Antibody Fv swaps against methionine--tRNA ligase

The target is methionine--tRNA ligase: MEDVTFDDFKKLDLRVAEIKACEDVKGADRLYHLTIDLGEERHIVAGIKGHYEKEELIGKRIIMVANLAPRTIRGITSHGMLLAASNSDKSSVVLVVADKDIPNGSSVS

The starting Fv, with its heavy chain (HC) and light chain (LC) each numbered sequentially, is: VH: QVQLQQSGPRLVRPSQTLSLTCAISGDSINKLFQEWSWIRQSPSRGLEWLGRTLQVIVQWDDYAVSVKSRITVNPDTSRNQFTLQLNSVTPEDTALYYCARSSLVFNDDSGGEEYWGQGTLVTVSS VL: QSALTQPASVSGSPGQSITISCTGTSSGVRKNGYFSWYQQHPDKAPKVLLYEDSQRASGVSSRFSGSKSGNTASLTISGLQAEDQADYHCSSLANKNVVVFGGGTKLTVL

Co-folded model of the target and the binder:
């Protein structure tokens, strides 16, 4: 895997966002539709169902790539992607979150 | 246009590892919510889905129960390809192997389109 | 046996309609899971015809239609043509997003 340049890293718009709502995605066992707040309301589709229950997600301050090209999944247009850590066999998938309180939409670098 | 080109050996001996490669043109393996699969076909068992890899938050792999202990599907972003590795093969693994850009789990904007490789007939024998 | 059961063969005459069934076991396929249908001509890879039970893939003729009732999916081909002679496969999801295929149906156009 090649090194990335600092210019490449700067292309990512990384933000703190708060999960405000979580819904199932019809016909998909692994997907949630998340409504998030990064200083504005936004919708993303995330493949974390089975690792988190809906209730425990609400209020989490996650880290996301805010400028990912959008994709439409099951009629939902997803704008961005959260960051997660996983072990090698994917038995554990853990969201990356802000360590302390900070405003929604804060820049991550 | 999206095209999948397969490569790999056509003869493998029992107990060895079968390795096949699927090279992608006209699309990127590093595409969010896109499923990449291996399927095989034999006269006695018909079509058998073997497994897939896809990127949602992290790389997510699922494998058929019958091969789960022996199979790995690996994406390779630097070469824009993905591979099948099937360990400890027996003559029962003789089949025509296909790779595919599939949509069985996710629906994208392309209207359910799938793209399949040309197929690789692999014989497992002494 | 596959968790999805299809008839081994069906036949019809040009201009007729035929229906191919695909039935999943309650333990072998996910309840309310989607079915897909594939057409395969000799020496070619399968081509998707229908996804999500009844949605036609891009470029597929409206002569191909699909439906589902319970765990049984149906592919209907109207106005049979000689080029419809092929193998037809159904697929669906088992638990945990594992995919299963039916045994296939050989359609002969007389």
């Amino acid at each position: 895997m090649e090194d990335v340049t600092f210019d490449d890293f700067k292309k990512l718009d990384l933000r703190v966002a708060e999960i405000k709502a979580c819904e199932d995605v019809k016909g998909a066992d692994r997907l949630y539709h998340l409504t998030i707040d990064l200083g504005e309301e936004r919708h993303i589709v995330a493949g974390i169902k089975g690792h988190y229950e809906k209730e425990e997600l609400i209020g989490k301050r996650i880290i996301m790539v805010a400028n990912l090209a959008p994709r439409t999944i099951r009629g939902i247009t997803s704008h961005g992607m959260l960051l997660a850590a996983s072990n090698s066999d994917k038995s554990s998938v853990v969201l990356v979150v802000a360590d302390k309180d900070i405003p929604n939409g804060s820049s991550v670098s | 246009q999206v095209q999948l080109q397969q490569s790999g050996p056509r003869l493998v001996r029992p107990s060895q590892t079968l390795s096949l490669t699927c090279a992608i043109s006209g699309d990127s393996i590093n595409k969010l919510f896109q499923e990449w699969s291996w399927i095989r076909q034999s006269p006695s068992r018909g079509l058998e889905w073997l497994g897939r890899t896809l990127q949602v938050i992290v790389q997510w792999d699922d494998y058929a129960v019958s091969v789960k202990s022996r199979i790995t599907v690996n994406p390779d972003t630097s070469r824009n390809q993905f591979t099948l590795q099937l360990n400890s093969v027996t003559p029962e693994d003789t089949a025509l192997y296909y790779c595919a850009r599939s949509s069985l789990v996710f629906n994208d904007d392309s209207g359910g389109e799938e793209y399949w490789g040309q197929g690789t007939l692999v014989t497992v024998s002494s | 046996q596959s968790a999805l059961t299809q008839p081994a063969s069906v036949s019809g005459s040009p201009g007729q309609s035929i229906t191919i069934s695909c039935t999943g076991t309650s333990s072998g396929v996910r309840k309310n899971g989607y079915f897909s249908w594939y057409q395969q001509h000799p020496d070619k890879a399968p081509k998707v015809l229908l996804y999500e039970d009844s949605q036609r893939a891009s470029g597929v003729s409206s002569r191909f239609s699909g439906s589902k009732s319970g765990n049984t999916a149906s592919l209907t081909i109207s106005g049979l043509q000689a080029e419809d002679q092929a193998d037809y496969h159904c697929s669906s999801l088992a638990n945990k997003n594992v995919v299963v295929f039916g045994g296939g149906t050989k359609l002969t156009v007389l």

All structures and binding effects here are computed predictions that only experiments could confirm.

Q: HC L104, in CDR-H3, only grazes target R74. What does HC L104S do to the starting baseline?

A: It is expected to reduce affinity. The mutant cannot be placed reliably on the target, and so faint an original contact does not explain the loss.

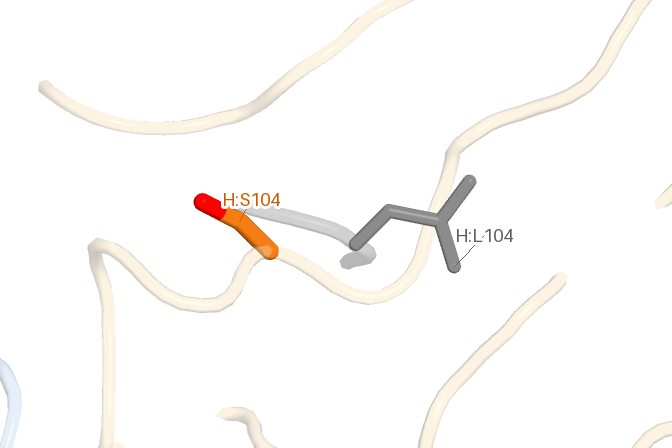
HC L104S laid onto the earlier design's pose, with the old side chain gray and the new one orange; target residues, otherwise blue, are too distant to draw. These views use one predicted model apiece and draw its polar contacts as dashes; some don't hold up in repeat predictions, and the text doesn't count them.

Q: LC K96, in CDR-L3, lightly brushes target D29. How does LC K96G fare?

A: Predicted binding is about the same, and the baseline stays. Glycine makes no lasting target contact, and HC I57 loses its packing against target A84. The lysine apparently contributes little here.

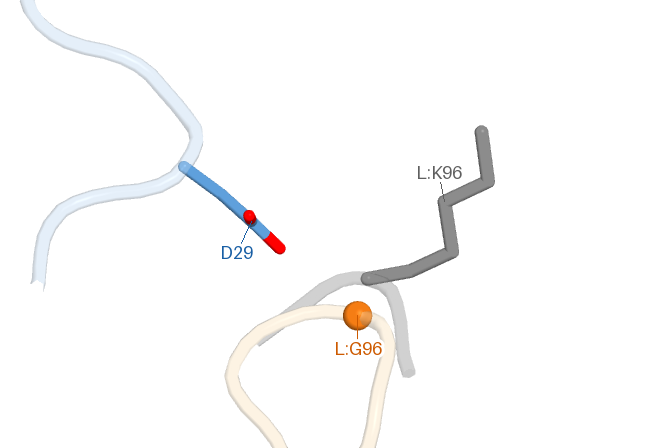
LC K96G beside target D29.

Q: HC L32, in CDR-H1, rests against target M81, and HC V58, in CDR-H2, against target K90. What follows from HC L32V + HC V58A?

A: Predicted affinity falls, and no dependable binding geometry emerges. Both swaps shorten hydrophobic side chains and may loosen the packing, but this mutant cannot separate their effects.

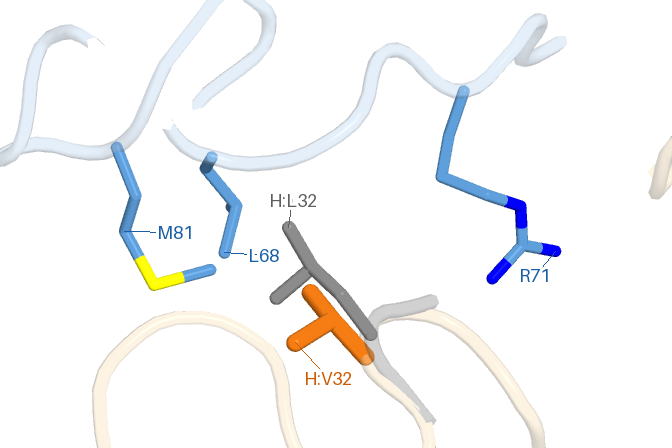
HC L32V with target L68, R71 and M81.

Q: HC Q59, in CDR-H2, lies against target K90, while HC N107, in CDR-H3, skims target T72, I73 and R74. How does HC Q59W + HC N107S compare with the baseline?

A: It underperforms in silico. Its contacts are too uncertain to show whether the bulky tryptophan, the shorter serine or both are responsible.

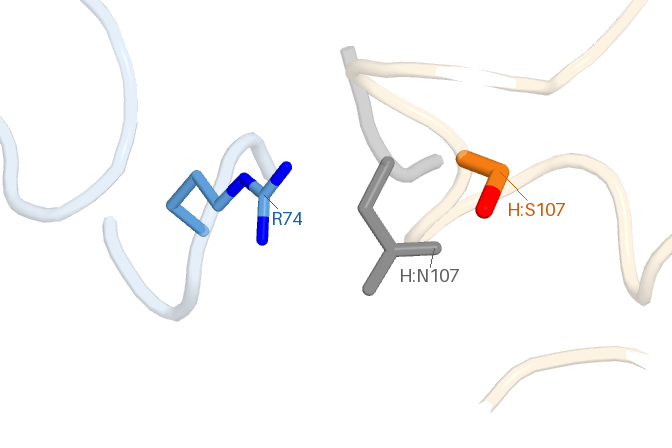
HC N107S near target R74.

Q: HC F33, in CDR-H1, packs against target V45 and I73, and HC L104 just reaches target R74. What is the effect of HC F33V + HC L104D?

A: The predicted effect is negative, with no trustworthy model of the complex. Removing a ring from a hydrophobic patch could be costly, as could replacing leucine with a charged residue.

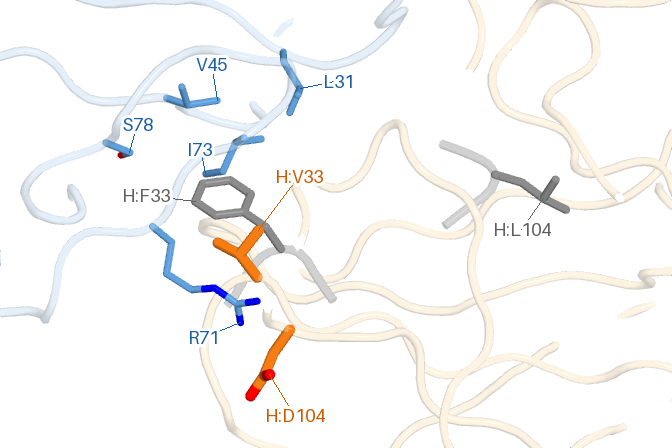
HC F33V + HC L104D with target L31, V45, R71, I73 and S78.

Q: What happens with HC F33V alone, which replaces the ring lying on target V45 and I73?

A: Predicted binding is weaker, so this swap is unfavorable by itself. The new contacts are unresolved, but valine is probably too short to cover both hydrophobic target residues.

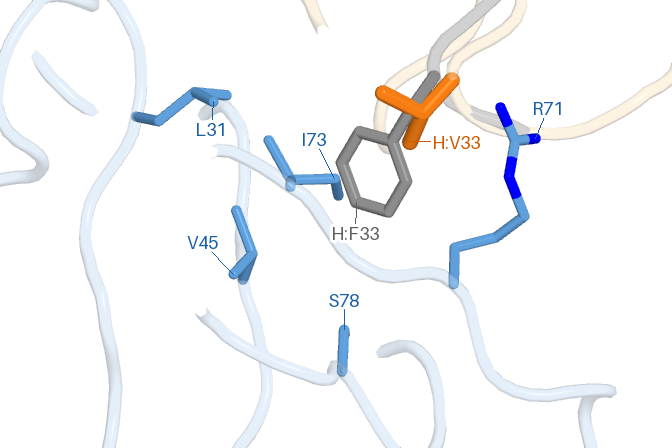
HC F33V with target L31, V45, R71, I73 and S78.

Q: HC F33M puts a long, flexible hydrophobic side chain where phenylalanine meets target V45 and I73. How does it do?

A: This mutant also underperforms in silico and lacks a reliable placement. Since neither valine nor methionine substitutes well, the patch seems to favor a broad, rigid ring over hydrophobicity alone.

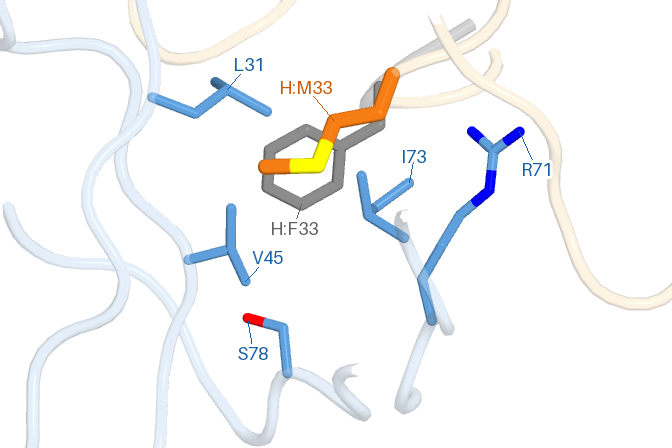
HC F33M with target L31, V45, R71, I73 and S78.

Q: HC W60, in CDR-H2, leans on target R30, and LC E52, in CDR-L2, forms a salt bridge with target R74. What does HC W60Y + LC E52D do?

A: Predicted affinity rises sharply, and both swaps enter the baseline. HC Y60 still packs against target R30 and adds hydrogen bonds to target H51 and the target G47 backbone. LC D52 keeps the salt bridge, while LC R30 loses its packing against target D29. The tyrosine's new bonds are a plausible source of the gain, although neither swap is tested alone.

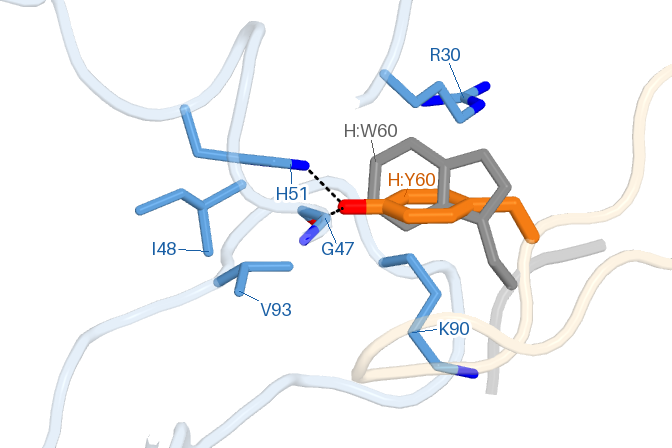
HC W60Y among target R30, G47, I48, H51, K90 and V93.

Q: HC V56, in CDR-H2, sits against target G47. What is the result of HC V56A?

A: It is expected to enhance affinity and joins the baseline. Alanine only brushes target L31 and G47, but HC I57 trades packing against target A84 for M81, and HC Q59 gains a backbone hydrogen bond to target K90. HC K31 also comes near the like-charged target R71. The smaller residue may let the loop settle more favorably, outweighing any repulsion.

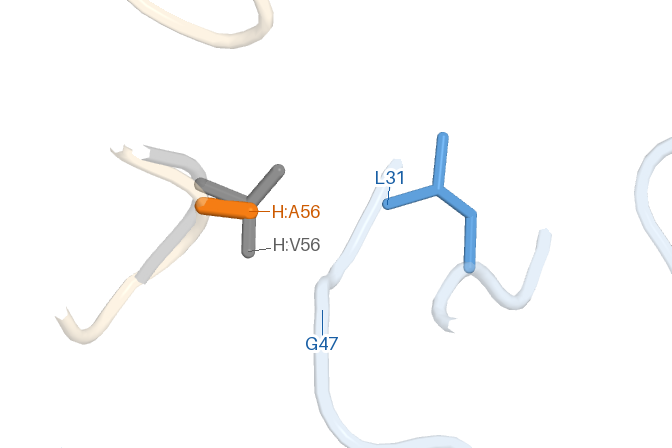
HC V56A with target L31 and G47.

Q: HC Y60 now contacts target R30, G47 and K90, with hydrogen bonds to target H51 and the G47 backbone. LC N97, in CDR-L3, touches target R30 and makes a backbone hydrogen bond to target D29. How does HC Y60H + LC N97H fare?

A: Predicted binding is weaker. LC H97 keeps the old contacts and adds packing and a hydrogen bond with target D29. HC H60 retains target R30 and the G47 bond but loses H51, and HC positions 58 to 60 all lose their contacts with target K90. These losses probably outweigh the LC additions, though the swaps are not separated.

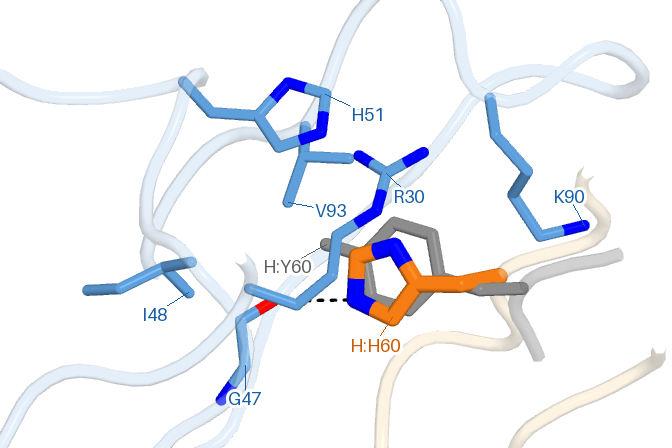
HC Y60H among target R30, G47, I48, H51, K90 and V93.

Q: The baseline still has HC Y60 bonded to target G47 and H51, and LC N97 against target D29 and R30. What about HC Y60N + LC N97K?

A: Predicted affinity falls steeply, and the complex cannot be modelled with confidence. Asparagine may be too short to replace tyrosine, and lysine may be repelled by target R30. Either or both could matter.

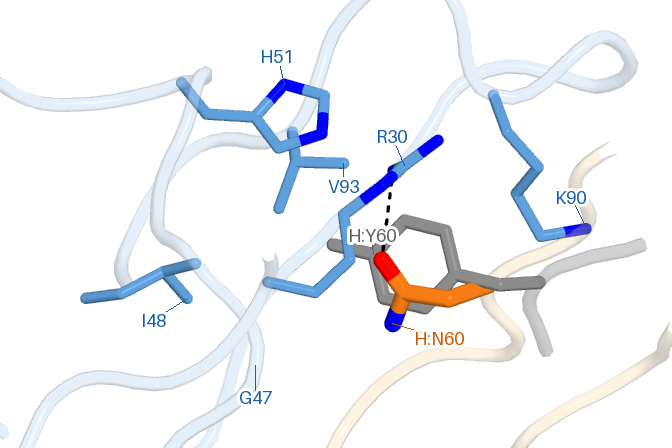
HC Y60N among target R30, G47, I48, H51, K90 and V93.

Q: HC Y60L changes only the tyrosine that contacts target R30, G47, H51 and K90. What happens?

A: The predicted effect is negative. Leucine keeps only the packing against target R30. HC V58 and HC Q59 lose their contacts with target K90, and HC F33 loses one with target L31, although LC Y34 gains a hydrogen bond to target R74. Across all the residues tried at HC position 60, tyrosine seems best able to combine ring packing with a hydrogen-bonding tip.

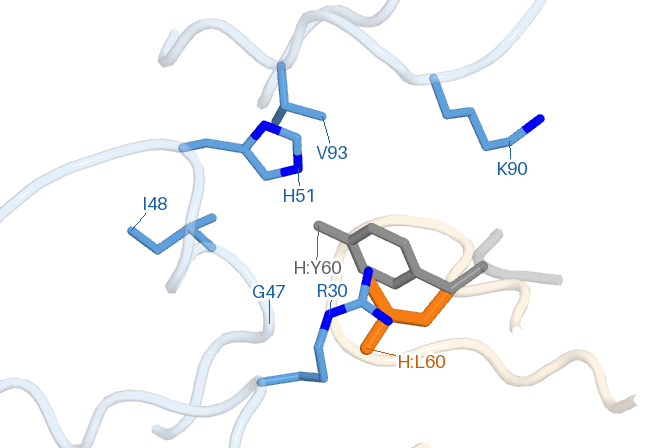
HC Y60L among target R30, G47, I48, H51, K90 and V93.

Q: HC V58 now packs against target K90 and V93. What does HC V58A do on its own?

A: It is expected to reduce affinity. Alanine reaches target K90 but not V93, and HC Q59 loses its backbone bond to target K90. HC I57 shifts from target A46 and M81 toward G47, I48 and A84. Valine's branches probably help hold the loop in position.

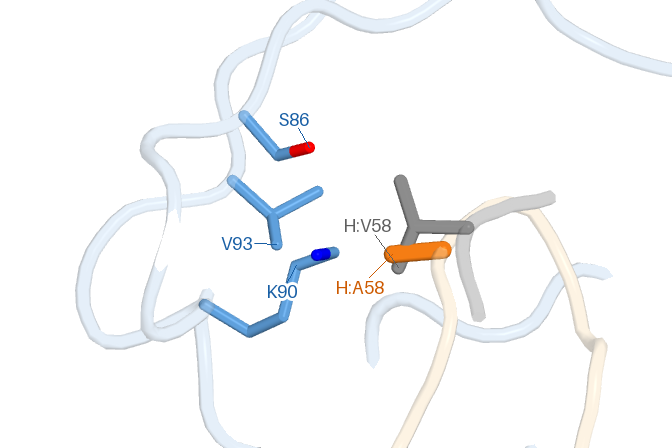
HC V58A with target S86, K90 and V93.

Q: HC I57, in CDR-H2, nestles against the hydrophobic target residues A46, M81 and L82. How does HC I57T compare?

A: It outperforms the baseline in silico by a wide margin and is carried forward. Threonine packs against target G47 and M81 and hydrogen-bonds to the G47 backbone. Even a hydrophobic patch can expose polar backbone groups, and satisfying one with a similarly branched side chain appears to be worth more here than isoleucine's extra bulk.

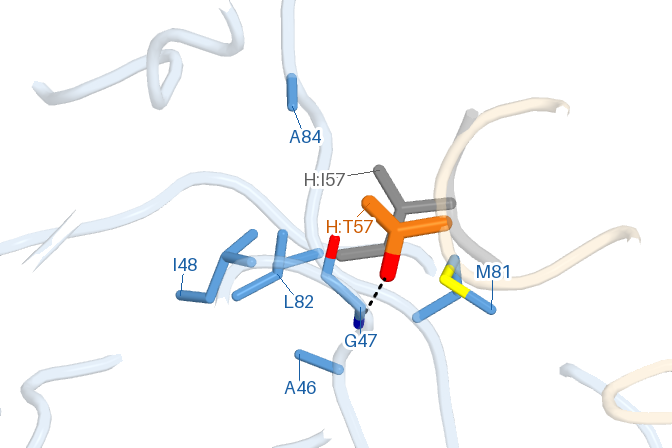
HC I57T with target A46, G47, I48, M81, L82 and A84.

Q: HC Q59 makes a backbone hydrogen bond to target K90, and HC D108, in CDR-H3, bonds to the backbone of target G75. What follows from HC Q59W + HC D108E?

A: Predicted affinity falls. HC W59 keeps the backbone bond, and HC E108 bonds to the backbones of target R74 and G75 while packing against R74. HC T57, however, loses contact with target M81, which may contribute. Both mutants containing HC Q59W underperform in silico, but neither isolates it.

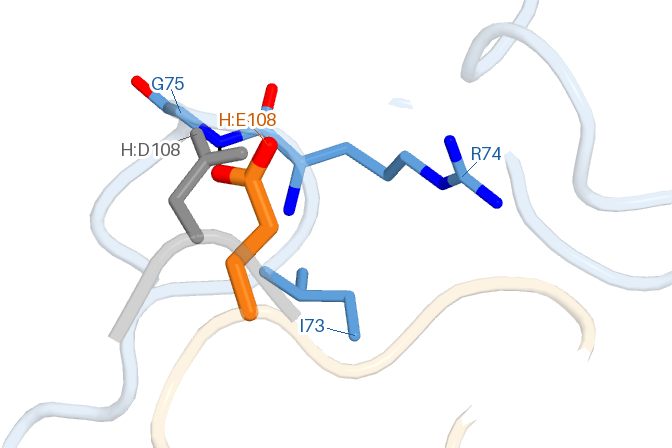
HC D108E with target I73, R74 and G75.

Q: LC L93, in CDR-L3, makes only glancing contact with target D29. What does LC L93S do?

A: The predicted effect is about neutral, and the swap is not kept. Serine has no persistent target contact, suggesting that this position is peripheral.

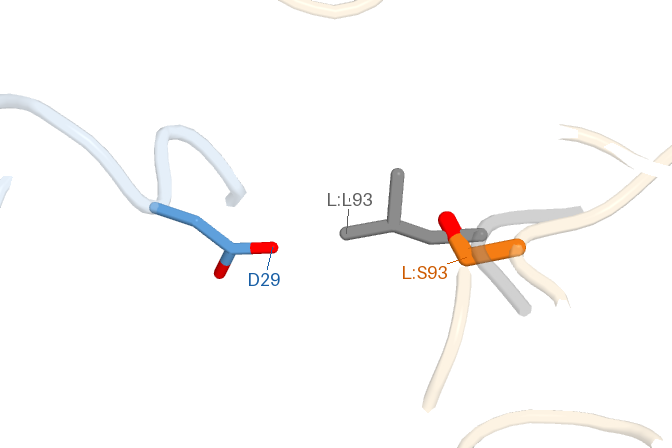
LC L93S near target D29.

The best design overall carries HC V56A + HC I57T + HC W60Y + LC E52D. Its interface is modelled with confidence, and its predicted binding is far stronger than that of the starting Fv.

Its sequence is: VH: QVQLQQSGPRLVRPSQTLSLTCAISGDSINKLFQEWSWIRQSPSRGLEWLGRTLQATVQYDDYAVSVKSRITVNPDTSRNQFTLQLNSVTPEDTALYYCARSSLVFNDDSGGEEYWGQGTLVTVSS VL: QSALTQPASVSGSPGQSITISCTGTSSGVRKNGYFSWYQQHPDKAPKVLLYDDSQRASGVSSRFSGSKSGNTASLTISGLQAEDQADYHCSSLANKNVVVFGGGTKLTVL

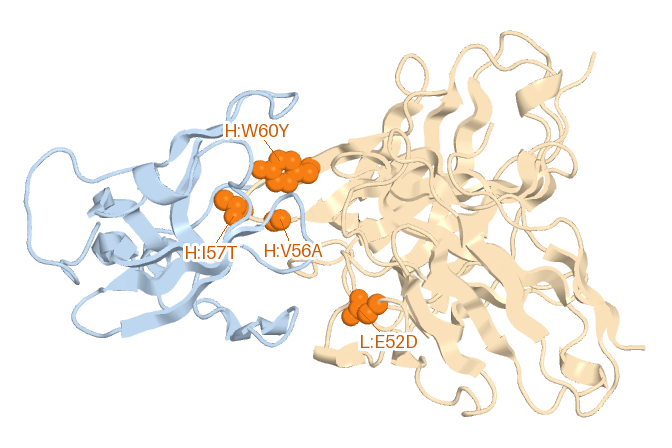
The whole final complex, with the target pale blue, the binder pale orange and the side chains that differ from the start as orange spheres.

Against this target, the predictions favor a CDR-H2 that combines close packing with well-placed hydroxyls. That means threonine at HC 57 and tyrosine at HC 60, both bonding to the target G47 backbone, with the tyrosine also reaching target H51 and R30. Around them, a small alanine suits HC 56, while HC 58 does better with valine against target K90 and V93. In CDR-H1, phenylalanine is favored at HC 33 over target V45 and I73.

The final model also pairs HC D62, HC D109 and LC D52 with target R30, R71 and R74 respectively, and LC R30 with target D29, though no mutant isolates the value of these salt bridges. LC 93 and LC 96 appear to tolerate smaller residues.

The predictions argue against giving up the rings of HC F33 and HC Y60, trimming HC V58, or putting serine at HC 104, and less certainly against tryptophan at HC 59. They also caution against adding contacts elsewhere at the expense of those made by CDR-H2.